Changing an antibody Fv against a SnoaL-like protein

The target was a SnoaL-like domain-containing protein from Pseudomonadota.

Target sequence: MTNRSNLDIVRATYEGKSEDNGRNLLAALAPDAEWTEAAGFPYAGTYVGPQAIVENVFQRLGSEWDGYRAAVDRYFVDGDNVVAQGFYHGTYRATGKSFTASFAHVYTLKDGKIVKFEQIVDSAKVWEAMRA

Starting Fv, with VH and VL each numbered sequentially: VH: QITLKESGPTLVKPTQTLTLTCTVSGFDVAFYYMHWIRQPPGKALEWLGVISVSGTTRYNAAFMSRLTITKDNSKNQVVLTMNNMDPVDTATYYCARQGLFNRYLDYWGQGTLVTVSS VL: DIQMTQSPSSLSASVGDRVTITCKASQDINIELAWYQQKPGKAPKLLIYDAKKLQTGVPDRFSGSGYGTDFTFTISSLQPEDIATYFCQQYSTLPQTFGQGTKLEIK

In silico complex, binder last:
Amino acid sequence: MTNRSNLDIVRATYEGKSEDNGRNLLAALAPDAEWTEAAGFPYAGTYVGPQAIVENVFQRLGSEWDGYRAAVDRYFVDGDNVVAQGFYHGTYRATGKSFTASFAHVYTLKDGKIVKFEQIVDSAKVWEAMRA
Amino acid sequence: QITLKESGPTLVKPTQTLTLTCTVSGFDVAFYYMHWIRQPPGKALEWLGVISVSGTTRYNAAFMSRLTITKDNSKNQVVLTMNNMDPVDTATYYCARQGLFNRYLDYWGQGTLVTVSS
Amino acid sequence: DIQMTQSPSSLSASVGDRVTITCKASQDINIELAWYQQKPGKAPKLLIYDAKKLQTGVPDRFSGSGYGTDFTFTISSLQPEDIATYFCQQYSTLPQTFGQGTKLEIK
């Protein structure tokens, strides 16, 4: 067991190269982690476990968007919760339109594992890029 | 040190079933889409199919009646089975990994040549 | 299925030359095109993805451009170690499809 703080665990999922961020996230997810994409977001839903998260969130983002990324400006920590706040960037492949949307990602951790993730996001900006 | 290694027979007879195993290391196959591609001598690469994280498969329509792709997450392996081999199926067969966030193939095996001949 | 037409099929050039290879897609694939290098007996190596983005560890003499249906791969100054076959791949729709390859030789 590592002595990494909850903050360090969450930072490692944003602050490296894309492949490293993904690997660190997979290692940090509890097997039954609940991953909620905001109700107004194109990929809205709650996905349970790392395999569902990859298939229903990450692969869909990768297939439809160029350069989709989360740029974190700051973190907040309160007990077992970590909030990452920043902006998404990306270009929707079908329209060629780019967007910037504010987000907050709320993580709940238990014993150094992410058990819950909730996305809050300016979904209107995302949908604007998708419209022709 | 991500590696993919194709193994299986290098010579099969017409009508036989080919089984190739892709053994991977440096990543967990449970979390990645895995592809099979082949290259006949002197010809373009041909995509054969893909198996998703959940085990759902998609196959090239030209081959789909003869193809099965499966995976065994506990062994870190992906298996290609192709029935009713014919000399035109002589090719180098590759497995390849699709990344977490993209649809291009970021790591490939070295390939294994399979010759179909009497 | 999306057809990828790659040209030329073979090419000889001298060290230091600028080398250009093209791929044309039969349908709009936006930027969803990769370029690979393959040396004899070796696994294909990803060089360029999303038409123009350089994979980590790939020398900057390699570049790509294009959008929609017309794509170009360039080696700005050919080196001896660049002897290989190069091919493009579209990943916009399944089945993924490949150019037939360009065999590059040094004079």

All structures and binding outcomes here came from computed models of the complex, not from measurements.

Step 1 combined VH N102G, VL N30L and VL E32A. VH Asn102 had grazed target Gln59 and Gly62. VL Asn30 had hydrogen-bonded to the backbone of target Arg93, while VL Glu32 packed and formed a salt bridge with that arginine. Computed binding went up sharply, and this became the incumbent. VL Leu30 now rested against Arg93, VL Ala32 had no stable contact, and VH Gly102 skimmed target Gln59 and Ser63. VH Leu100 also reached target Phe58. Better packing may have outweighed the lost polar bonds, although no single change can take the credit.

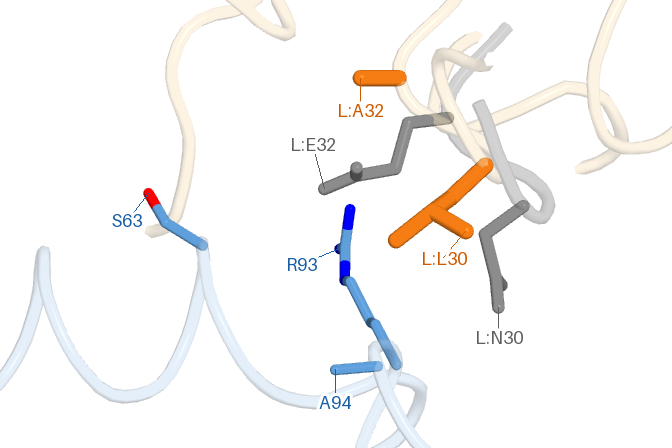
VL N30L and E32A beside target Ser63, Arg93 and Ala94, with old side chains gray, new ones orange and target residues blue. In every panel, a dashed line is a polar contact in that particular model; the description keeps to bonds found in a majority of the models.

Step 2, VL D50F, replaced a CDR-L2 aspartate that formed a salt bridge with target Arg93. It was predicted to be severely damaging. The model could not place the variant reliably, so its contacts were unknown. With VL Glu32 already gone, Arg93 may have needed its remaining acidic partner.

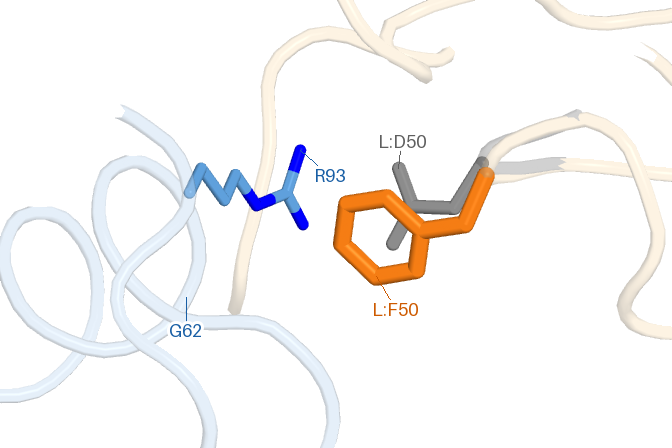
VL D50F laid onto the incumbent's pose, near target Gly62 and Arg93.

Step 3 tried VH S52G, VH G102N and VL L30G. VH Ser52 had lightly touched target Glu55, VH Gly102 had skimmed Gln59 and Ser63, and VL Leu30 had rested on Arg93. By the model, the variant was far less likely to bind. VH Gly52 held no contact, VH Asn102 only brushed target Gln59, and VL Gly30 only brushed Asp66. Lost leucine packing and a less accommodating CDR-H3 backbone were both plausible causes.

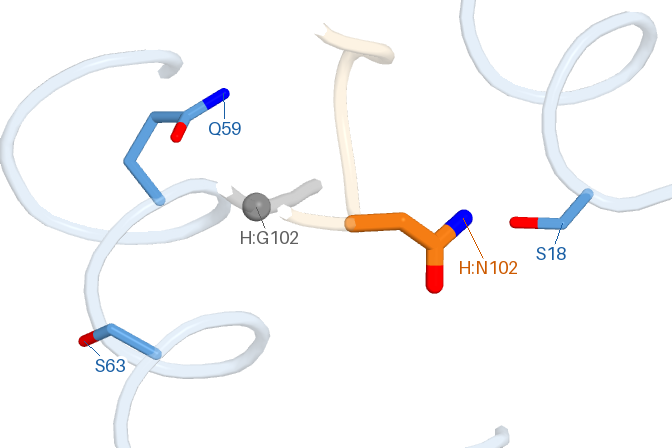
VH G102N with target Ser18, Gln59 and Ser63.

Step 4 changed CDR-H3 with VH G99S, G102N and R103N. VH Gly99 had made a backbone hydrogen bond to target Gln59, while VH Gly102 grazed Gln59 and Ser63, and VH Arg103 grazed Ser63. Computed binding fell steeply. VH Ser99 kept the bond, VH Asn102 made only glancing contacts, and VH Asn103 bonded to the backbone of target Gly62 and packed against Ser63. However, VH Leu100 lost target Phe58, and VL Leu30 and Ile31 lost Arg93. New hydrogen bonds apparently did not compensate for that packing.

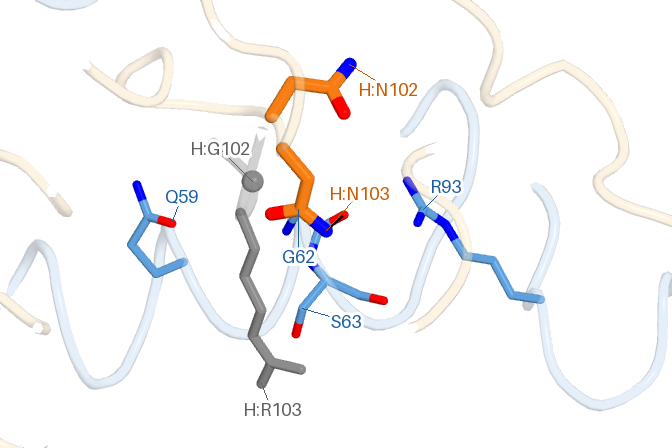
VH R103N and G102N among target Gln59, Gly62, Ser63 and Arg93.

In step 5, VL K52R altered a CDR-L2 lysine salt-bridged to target Asp66. The change was predicted to be tolerated without gain, so the incumbent stayed. Arginine formed the same bridge, suggesting that either positive side chain served.

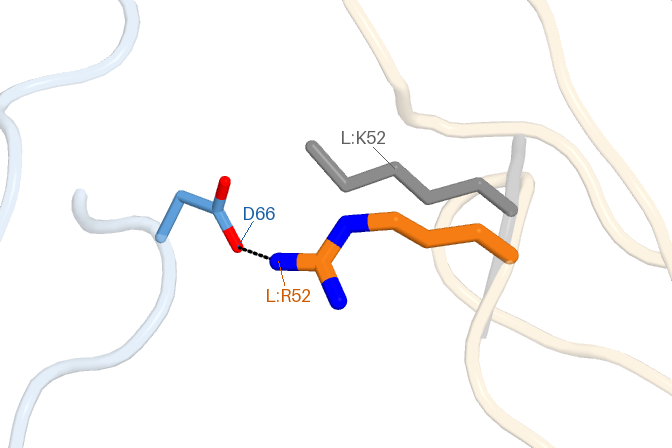
VL K52R next to target Asp66.

Step 6 was VH Q98G, at a CDR-H3 glutamine that hydrogen-bonded to target Gln59. The model made binding much less likely. Glycine kept no lasting contact, and the Fv adopted a different pose, so the glutamine probably helped position the loop.

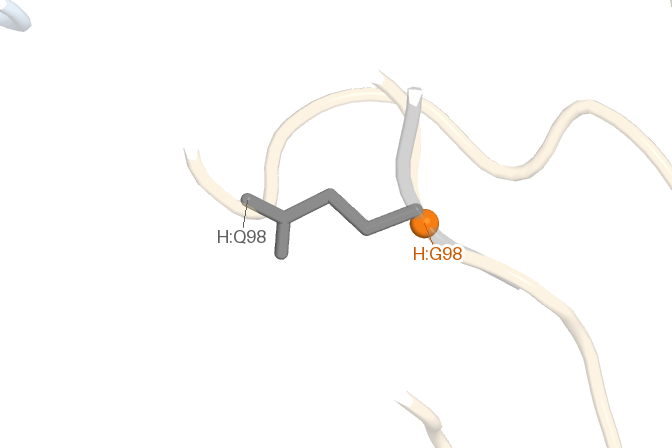
VH Q98G with the old binder laid onto the new pose and no target residue near enough to draw.

Step 7, VH F101Y, added a hydroxyl to a CDR-H3 ring lying against target Gly22 and Phe58. Computed binding went down. Tyrosine retained both contacts and even hydrogen-bonded to the Gly22 backbone, so the contacts alone did not explain the drop. Stripping water from the hydroxyl may have cost more than the bond returned.

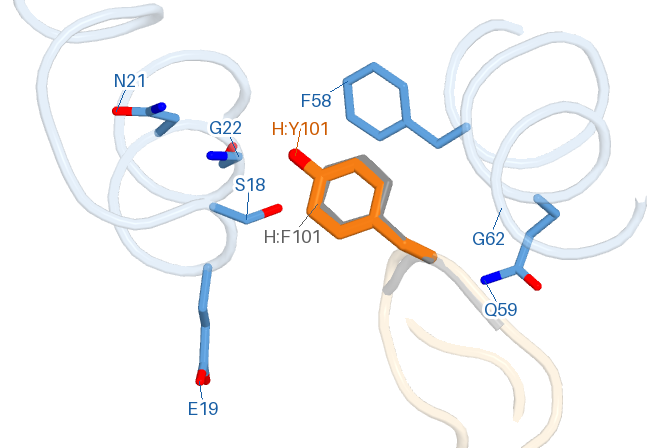
VH F101Y with nearby target residues including Gly22 and Phe58.

Step 8 made VH Y33M in CDR-H1, where tyrosine had leaned on target Gln59. The predicted damage was large. Methionine still reached Gln59, but the pose shifted, VH Gln98 and Gly99 lost their hydrogen bonds to that residue, and VH Leu100 left target Phe58. The rigid ring probably braced an arrangement that a flexible chain could not.

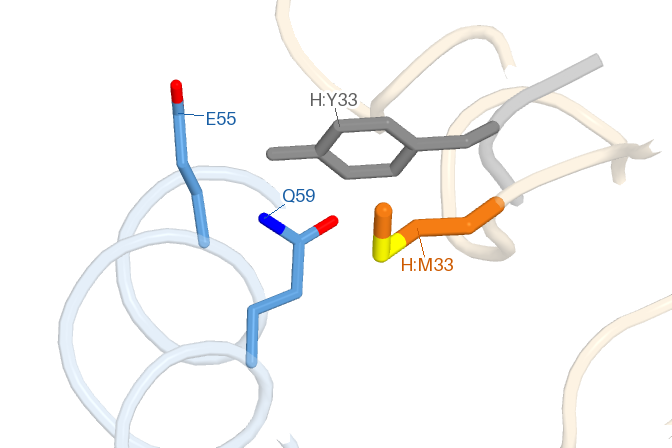
VH Y33M beside target Glu55 and Gln59.

Step 9 combined VH F31I, Y33N and L100Q. VH Phe31 had covered target Leu26, Pro50 and Gln51, and VH Tyr33 had met Gln59. VH Leu100 had nestled among target Gly22, Leu26, Val54 and Phe58, with a backbone bond to Gln59. Binding became far less likely, by the model, and no dependable complex emerged. Shrinking two aromatics while putting an amide into a hydrophobic patch plausibly undermined the central packing, but the effects could not be separated.

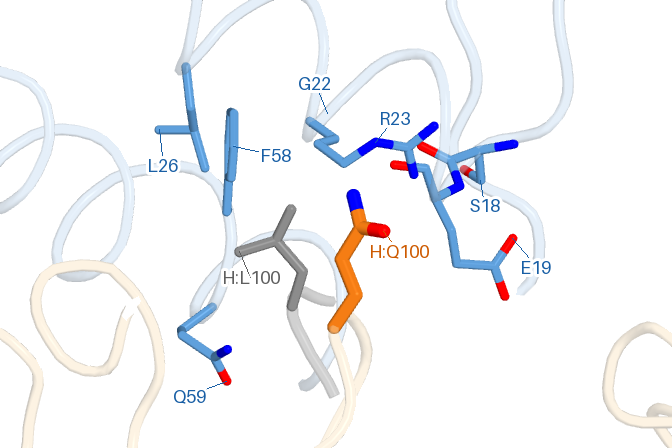
VH L100Q laid onto the incumbent's pose, with target residues including Gly22, Leu26, Phe58 and Gln59.

Step 10 tested VL T56V at a CDR-L2 threonine in marginal contact with target Lys17 and Glu19. Computed binding was essentially unchanged, and the incumbent was kept. Valine made no persistent contact, consistent with a peripheral position.

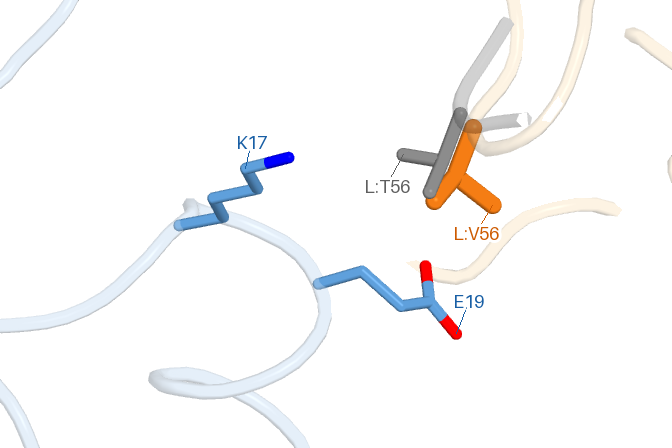
VL T56V near target Lys17 and Glu19.

Step 11 made VL L30G alone, at the CDR-L1 leucine resting on target Arg93. It was predicted to be damaging. Glycine had no settled contact, supporting a real contribution from the leucine. The drop was smaller than in step 3, suggesting that one or both VH changes there had also hurt.

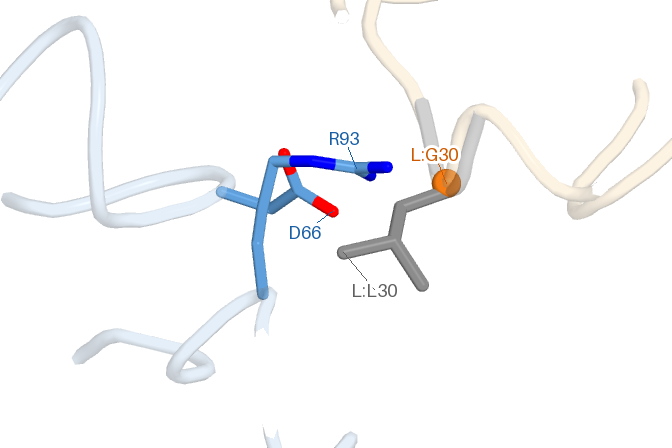
VL L30G with target Asp66 and Arg93, the old binder laid onto the new pose.

Step 12, VH R103G, replaced the CDR-H3 arginine that grazed target Ser63. Computed binding dropped a long way. Glycine made no stable contact, and VL Asp50 now sat near the like-charged target Asp66. The lost contact seemed too slight to explain this. Perhaps the arginine supported the loop's shape or offset nearby negative charge.

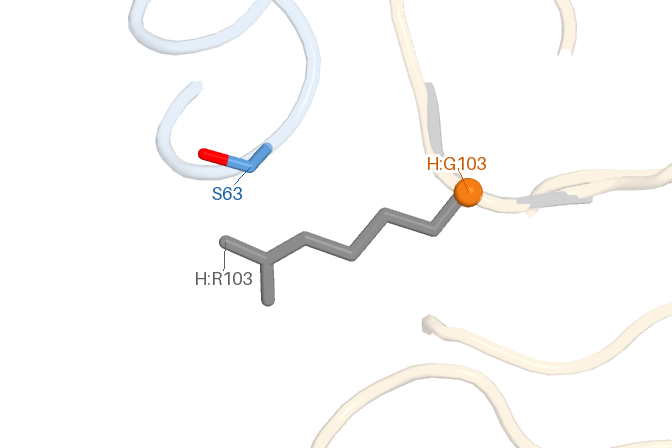
VH R103G beside target Ser63.

Step 13 introduced VH V53P in CDR-H2, where valine had packed against target Gln51. The change was predicted to be advantageous, and the variant became the incumbent. Proline contacted target Gln51, Val54 and Glu55. Glu55 also gained packing from VH Tyr33, a hydrogen bond from VH Ser52 and a backbone bond from VH Ser54. Proline's restricted backbone may have held the loop in a shape suited to this helix.

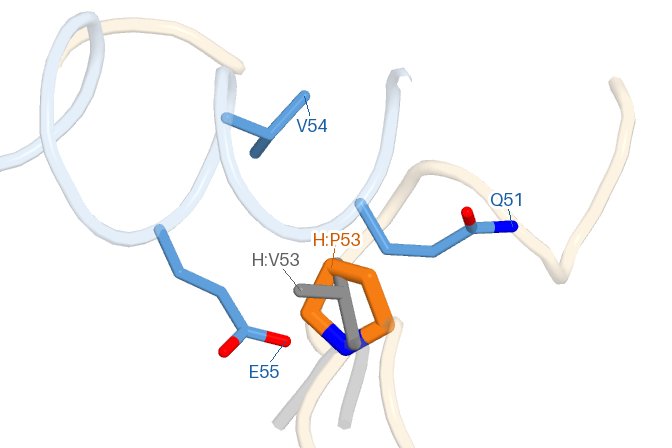
VH V53P with target Gln51, Val54 and Glu55.

Step 14 combined VH A30T, S54R and L100Y. VH Ala30 had brushed target Gln51, and VH Ser54 had hydrogen-bonded to Glu55. VH Leu100 had sat against target Gly22, Leu26 and Phe58 while bonding to Gln59. The model rated this much less likely to bind and gave no trustworthy placement. Tyrosine may have been too bulky for the leucine's site, or arginine may have disrupted the bonds to Glu55 despite its opposite charge.

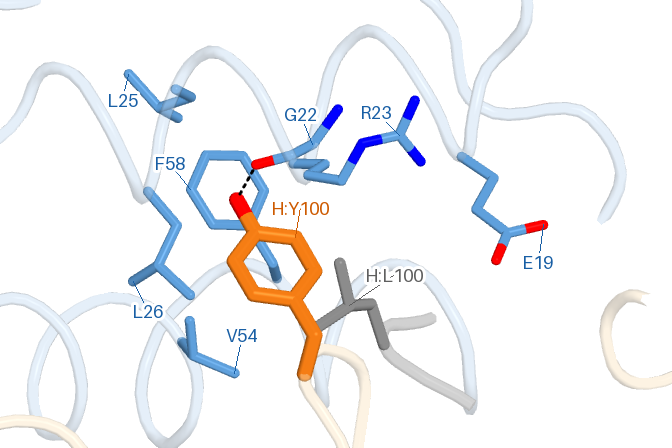
VH L100Y laid onto the incumbent's pose, with target residues including Gly22, Leu26, Val54 and Phe58.

The best design carried VH V53P, VH N102G, VL N30L and VL E32A, and its computed binding was far above that of the start: VH: QITLKESGPTLVKPTQTLTLTCTVSGFDVAFYYMHWIRQPPGKALEWLGVISPSGTTRYNAAFMSRLTITKDNSKNQVVLTMNNMDPVDTATYYCARQGLFGRYLDYWGQGTLVTVSS VL: DIQMTQSPSSLSASVGDRVTITCKASQDILIALAWYQQKPGKAPKLLIYDAKKLQTGVPDRFSGSGYGTDFTFTISSLQPEDIATYFCQQYSTLPQTFGQGTKLEIK

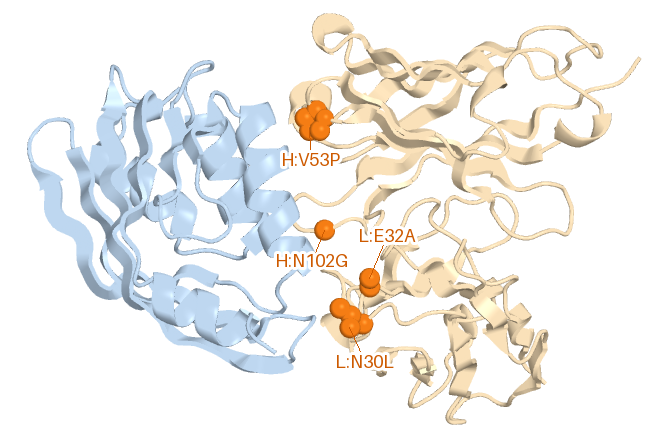
The final complex, with the target pale blue, the binder pale orange and side chains that differ from the start as orange spheres.

Overall, the predictions favored nonpolar side chains on the target's helices: VH Leu100 and Phe101 over target Gly22 and Phe58, and VH Phe31 over Leu26, Pro50 and Gln51. Target Gln59 was best served by the ring of VH Tyr33 and hydrogen bonds from VH Gln98 and the backbones of VH Gly99, Leu100 and Gly102. Target Glu55 suited VH Pro53 flanked by small, hydrogen-bonding serines.

At the target's loops, the model favored VL Leu30 for packing and acidic VL Asp50 for charge pairing with Arg93, plus positive side chains at VL 52 and 53 facing Asp66. It disfavored a hydroxyl on VH Phe101, methionine at VH 33, phenylalanine at VL 50, and glycine at VH 98, VH 103 or VL 30. Combinations that replaced VH Leu100 or restored VH Asn102 also fared poorly, and extra hydrogen bonds were no guarantee of better predicted binding.